# A nanobody against a Panacea domain protein, swap by swap

Let's look at how our starting nanobody sits on its target, an antitoxin SocA-like Panacea domain-containing protein from Eubacteriales. Every structure and outcome here is computed rather than measured, and real binding may differ.

The target: MAVSIFDVANYFLSKIDFGSGGSITPLKLQKLTYYAQAWYLVFYDRPLFGEHFEAWAHGPANPELFRLYKGYGWRSIEPLDDFCPNMFSDEQIEHLDEVWEAYGMYDGKYLENLTHQEDPWLEARGGCRAGDICDNIITQDSMKRYYSKVLQESNAQ

The starting nanobody: QVQLQESGGGLVQAGGSLRLSCAASGSDIILLTMGWYRQAPGKQRELVAVIVLKAKSYADSVKGRFTISRDNAKNTVYLQMDSLRPEDTAVYYCNAKQGSRDSQEYWGQGTQVTVSS

Predicted structure:
Amino acid sequence: MAVSIFDVANYFLSKIDFGSGGSITPLKLQKLTYYAQAWYLVFYDRPLFGEHFEAWAHGPANPELFRLYKGYGWRSIEPLDDFCPNMFSDEQIEHLDEVWEAYGMYDGKYLENLTHQEDPWLEARGGCRAGDICDNIITQDSMKRYYSKVLQESNAQ
Amino acid sequence: QVQLQESGGGLVQAGGSLRLSCAASGSDIILLTMGWYRQAPGKQRELVAVIVLKAKSYADSVKGRFTISRDNAKNTVYLQMDSLRPEDTAVYYCNAKQGSRDSQEYWGQGTQVTVSS
């Protein structure tokens, strides 16, 4: 069964813990789902979900996910207490947990700045200036290529 | 500024085990790639193991005997070395990278591992 970006977003919102300081703003949610897709393309040679990311001024973003959570603005989204992750395989759960452990302690602004330094966003901006409105597609091929290079730079072979 | 601190080296008999640790400190920078290199006397530094997110890669000479792992909460990477051989004798260096464009590479000071026969 194919999962959606909304299923992945709900999974991350279910990871928010009382008193741990873990919070997710709309900006952070966009980046977490982006990195979940990017690394899934690298590890499993296929997308985790079919929805696309665009190269917005604030980093990779999916328009439908934005519209869903734009009412929160810069505030933390409420935790999702009753989410059942039964649409995910064990492999997918493991993947999402690894993404959460690697990126989840960083706020959305930090993650935005990180994506601004990475080829998939930079390439998709094309002729757009850093602050320009831009909705160019960040391709799955660009994501897979760049993050595969990150994986391979410390070659054991 | 990132600082890498290795520990866990020492002298061990062939067939024995050691666990190396490398703790990263000094900034809130994500270190996406962490790994271990080693340099034996008179030889070039060689990659031993690397971890990127959950992906682990090993040099052929250590595959099946060494295990790399990381604890993101402690910002620490480990190298479990089992079935040690005299040819594993080297200074072991921790390495880390942010993984972004123009990101810097960071190195520890090294820790000596000596395997007696």

Numbering runs sequentially along each chain, without an antibody scheme. From the nanobody's CDR1, Ile30 nestles among the target's Tyr103, Tyr106, Tyr110 and Leu114. The binder's Leu32, Val52 and Leu53 gather around target Trp39, while Lys54 in CDR2 reaches target Phe43, Tyr44 and Glu98. From CDR3, Arg101 forms a salt bridge with target Asp119.

Each trial makes one swap in the binder and is compared with the best so far, our working design.

## Asp102 to Asn

Following the swap of Asp102 to Asn, the complex is predicted to be more stable. Neither side chain in this CDR3 position touches the target steadily, but the binder's Gln98 gains a hydrogen bond to target Tyr110. Removing the negative charge may help the loop settle. We keep Asn102.

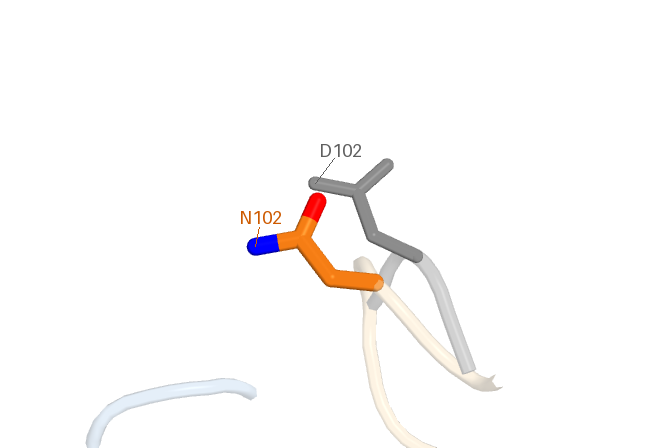
Asp102 to Asn, with the old side chain gray and the new one orange; target residues, blue in these close-ups, are too distant to appear here. In every panel, a dashed line is a polar contact in that particular model; a bond that most other predictions lack is treated as absent in the text.

## Val52 to Leu

In the Val52 to Leu variant, predicted recognition of the target is better. Both residues contact target Trp39 and Leu151 from CDR2, and the longer leucine probably fills that hydrophobic space more snugly. The gain comes even though CDR3 loses a contact with target Leu114 and backbone hydrogen bonds to target Tyr146 and Gln117. Leu52 joins the working design.

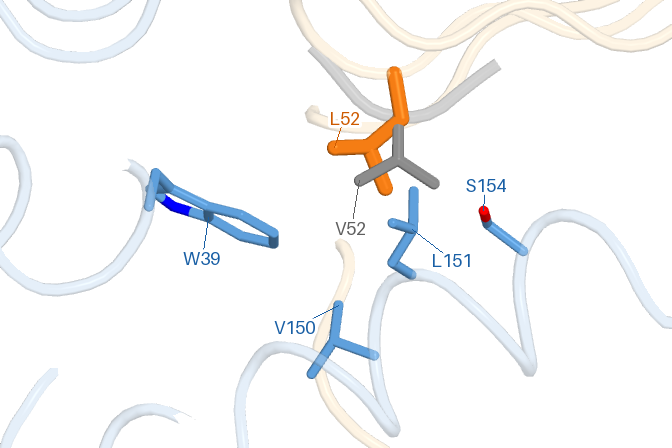
Val52 to Leu, beside target Trp39, Val150, Leu151 and Ser154.

## Asp28 to Asn

Change Asp28 to Asn, and the binder's modelled grip loosens sharply. No reliable pose emerges. This CDR1 aspartate only grazes target Tyr106 and Tyr110, so its contacts don't explain the loss. Asp28 stays.

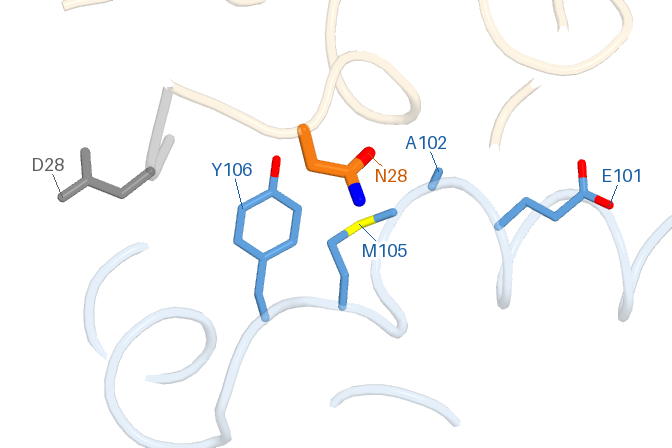
Asp28 to Asn, overlaid on the earlier pose near target Ala102 and Tyr106.

## Lys54 to Met

After Lys54 to Met, the computed complex is far less stable, with no dependable placement. Lysine lies against target Phe43 and hydrogen-bonds to Tyr44. Methionine has a similar reach but no charged amine, which suggests that the polar tip matters. We keep the lysine.

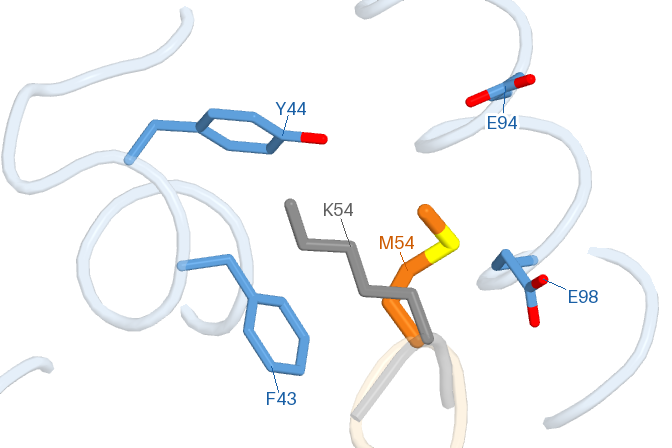
Lys54 to Met, overlaid on the earlier pose by target Phe43, Tyr44 and Glu98.

## Leu53 to Ile

With Leu53 to Ile, recognition is expected to be poorer. Leucine touches target Trp39, Phe43 and Glu98; isoleucine holds the aromatic rings but loses the glutamate. Branching closer to the backbone seems to fit less well, so Leu53 remains.

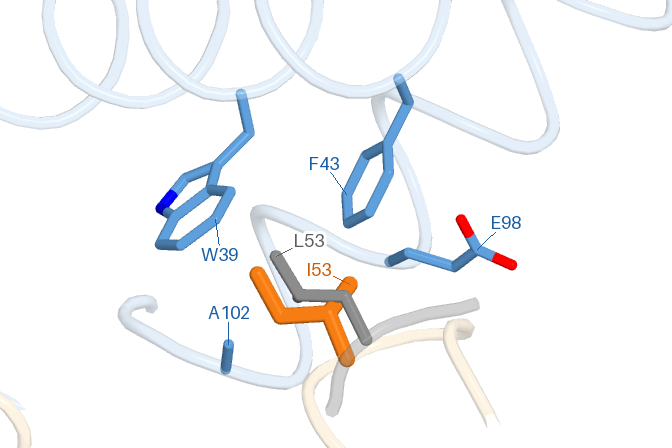
Leu53 to Ile, among target Trp39, Phe43 and Glu98.

## Ile30 to Asp

Altering Ile30 to Asp greatly loosens the predicted grip, leaving the binder's position uncertain. Remember that isoleucine sits among the target's Tyr103, Tyr106, Tyr110 and Leu114. Burying a carboxylate there would probably cost too much lost hydration. We drop the swap.

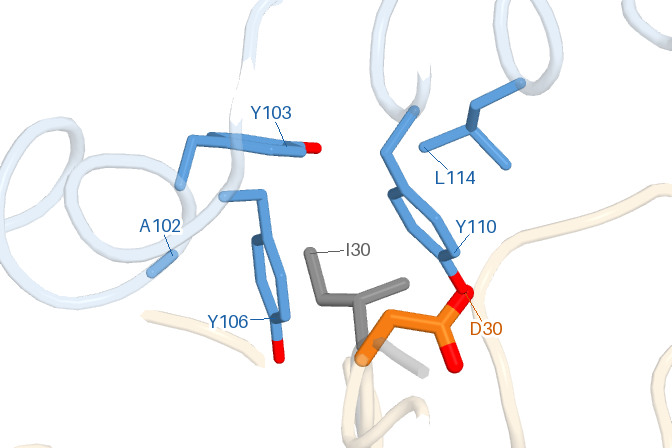
Ile30 to Asp, facing target Tyr103, Tyr106, Tyr110 and Leu114.

## Ile30 to Pro

Following Ile30 to Pro, the modelled complex is less stable. Proline still meets target Tyr103, Tyr106 and Leu114, but loses both the side-chain contact and the backbone hydrogen bond with Tyr110. Nearby, binder Ile29 loses its backbone bond to target Tyr106, and binder Leu32 leaves target Trp39. Proline's rigid ring, with no backbone NH, probably disturbs the loop. Ile30 stays.

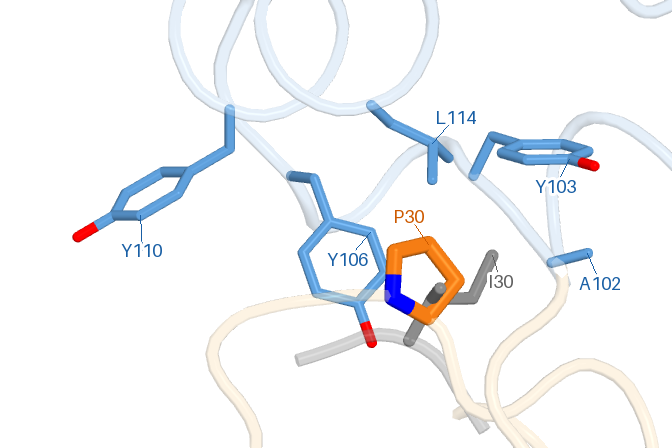
Ile30 to Pro, surrounded by target Tyr103, Tyr106, Tyr110 and Leu114.

## Leu32 to Met

In the Leu32 to Met variant, computed recognition is much poorer, and no trustworthy pose appears. Leucine rests against target Trp39 from CDR1. Methionine is hydrophobic too, so the site may need leucine's compact, branched shape. We discard this swap.

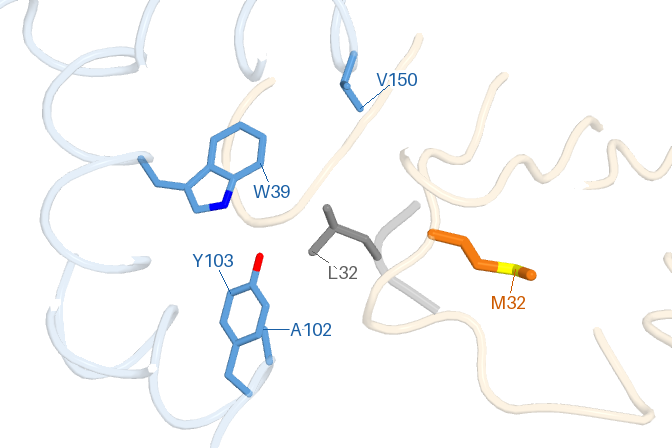
Leu32 to Met, near target Trp39, Tyr103 and Val150.

## Leu52 to Phe

Take Leu52 to Phe, and the expected grip becomes far looser, without a convincing binding position. The space by target Trp39 and Leu151 accommodates valine and prefers leucine, but a rigid aromatic ring probably overfills it. We stay with leucine.

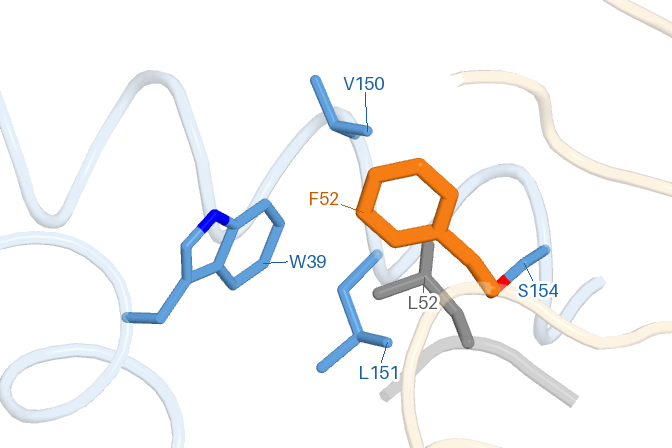
Leu52 to Phe, next to target Trp39 and Leu151.

## Gly99 to Ser

After Gly99 to Ser, the complex is predicted to be about equally stable. In CDR3, glycine just brushes target Val150, whereas serine makes fuller contact, and binder Ser100 now leans on target Gln117. These additions bring no clear benefit, so we retain Gly99.

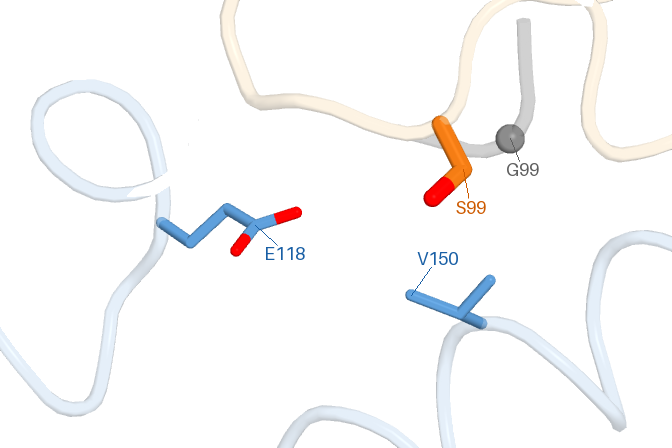
Gly99 to Ser, with target Glu118 and Val150.

## Leu31 to Tyr

For Leu31 to Tyr, modelled recognition is far poorer, and the binder cannot be placed reliably. Leucine hardly meets target Tyr106, so lost contacts offer little explanation. The larger ring might crowd the interface or reshape CDR1. Leu31 stays.

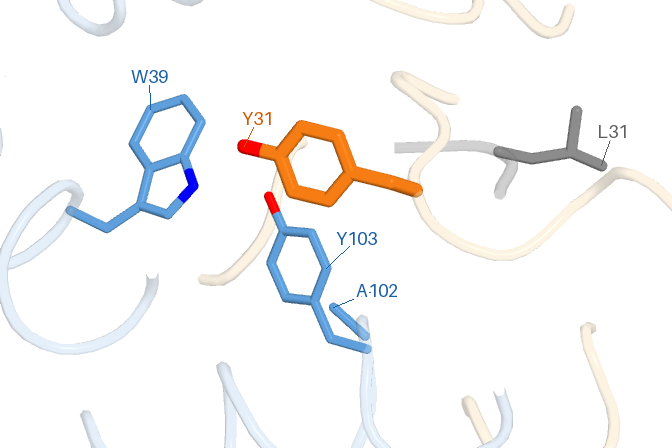
Leu31 to Tyr, overlaid on the earlier pose near target Trp39, Ala102 and Tyr103.

## Ser57 to Arg

Changing Ser57 to Arg tightens the binder's predicted grip. From CDR2, serine only skims target Asn155, while arginine lies against both Asn155 and Ala156 at the end of the target chain. No salt bridge appears, so the benefit plausibly comes from its longer reach. We carry Arg57 forward.

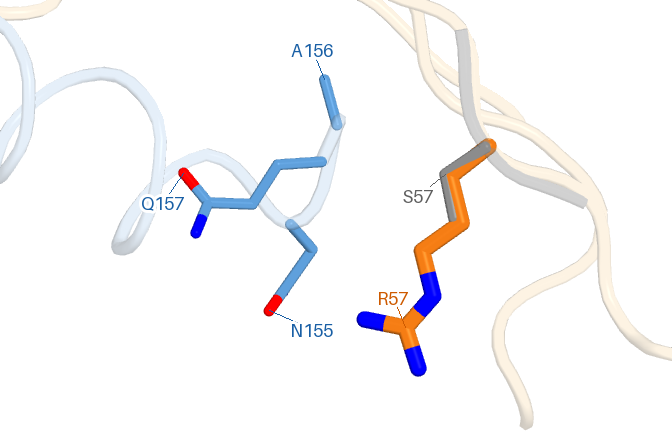
Ser57 to Arg, alongside target Asn155, Ala156 and Gln157.

## Ile29 to Met

Following Ile29 to Met, the computed complex is about as stable as before. This CDR1 position keeps its backbone hydrogen bond to target Tyr106 but loses side-chain contact with Tyr110, which therefore looks dispensable. With nothing gained, we keep Ile29.

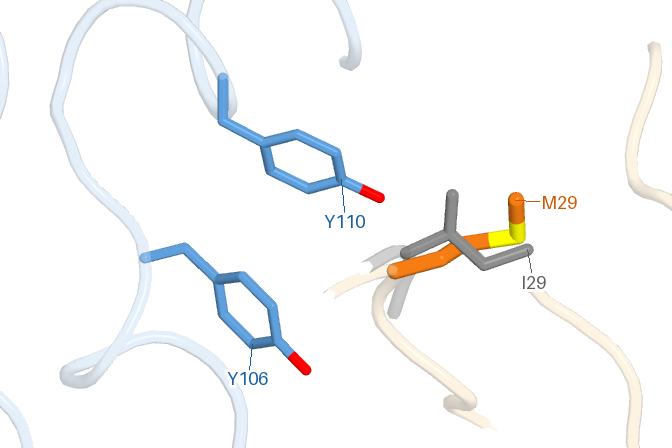
Ile29 to Met, beside target Tyr106 and Tyr110.

## Lys54 to Arg

In the Lys54 to Arg variant, predicted recognition is poorer. Arginine preserves the contact with target Phe43 and the hydrogen bond to Tyr44. It also presses against Tyr44 and Glu98, and binder Arg101 gains contact with target Gln117. But the backbone hydrogen bond from position 54 to target Glu98 disappears. Positive charge alone seems insufficient, and the slimmer lysine may fit better. Lys54 remains.

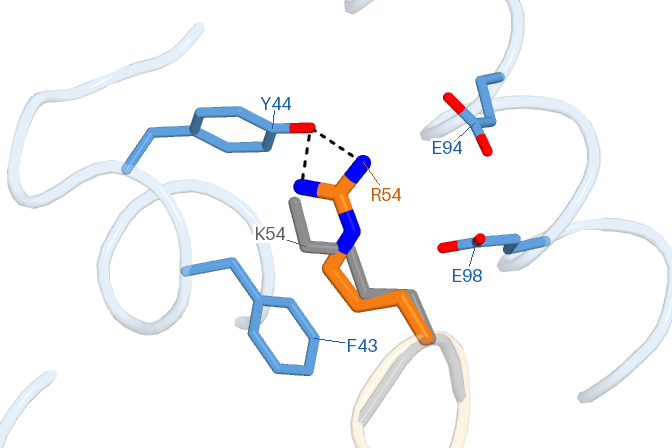
Lys54 to Arg, facing target Phe43, Tyr44 and Glu98.

## Leu32 to Tyr

With Leu32 changed to Tyr, the modelled grip is much looser, and no credible pose is found. Tyrosine may be too bulky for leucine's spot against target Trp39. Since methionine also fares badly, shape probably matters beyond size. We keep Leu32.

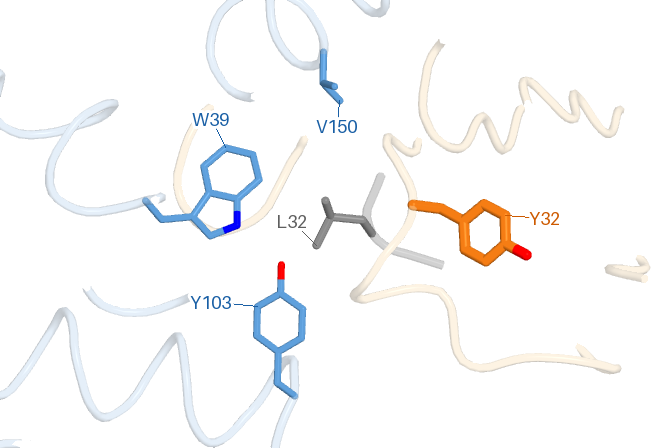
Leu32 to Tyr, close to target Trp39, Tyr103 and Val150.

## Leu53 to Ala

After Leu53 to Ala, the complex is expected to be far less stable, with its arrangement unresolved. A methyl group can hardly span target Trp39, Phe43 and Glu98 as leucine does. Together with the isoleucine result, this suggests that both bulk and shape count. Leu53 stays.

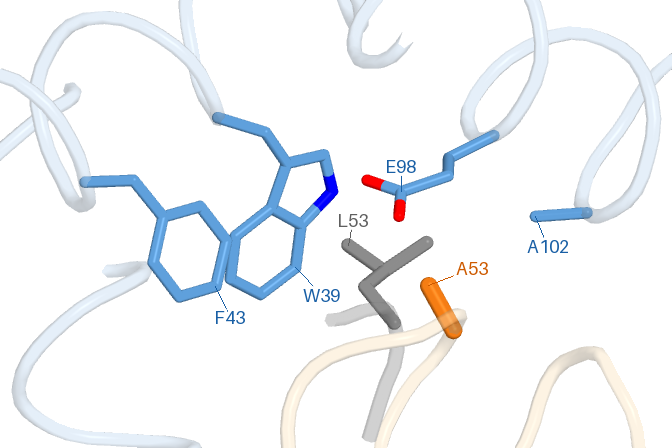
Leu53 to Ala, by target Trp39, Phe43 and Glu98.

## What this target wants

Our best design carries Asp102 to Asn, Val52 to Leu and Ser57 to Arg. It is predicted to bind far better than the start, with a confidently modelled interface.

Its sequence: QVQLQESGGGLVQAGGSLRLSCAASGSDIILLTMGWYRQAPGKQRELVAVILLKAKRYADSVKGRFTISRDNAKNTVYLQMDSLRPEDTAVYYCNAKQGSRNSQEYWGQGTQVTVSS

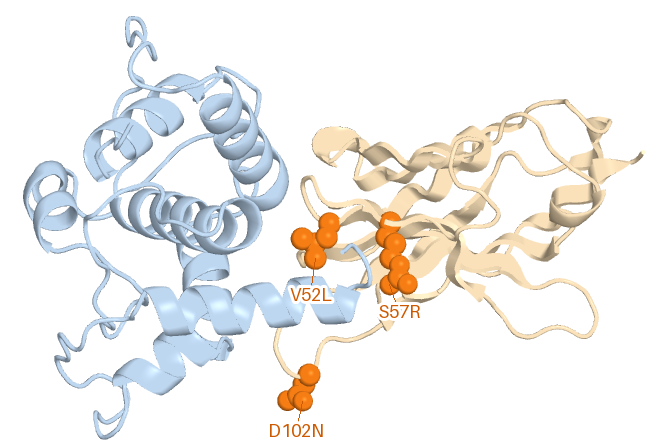
The final complex, with the target pale blue, the binder pale orange and the changed side chains as orange spheres.

So what should you take away? The predictions favor branched hydrophobic side chains at the core: binder Ile30 in the target's tyrosine cluster, and leucines at 32, 52 and 53 around target Trp39. They favor binder Lys54 bonding to target Tyr44 and Glu98, a long Arg57 reaching the target's tail, and neutral asparagine over aspartate at binder position 102. Binder Arg101 retains its salt bridge with target Asp119, though no trial tests it.

The predictions argue against aromatic rings at binder positions 31, 32 and 52, aspartate or proline at 30, and trimming Leu53. Even mild-looking swaps at Asp28, Leu32, Leu53 and Lys54 are costly, while positions 29 and 99 tolerate the ones tried. Above all, they favor a precise fit, since added contacts alone do not assure a better design.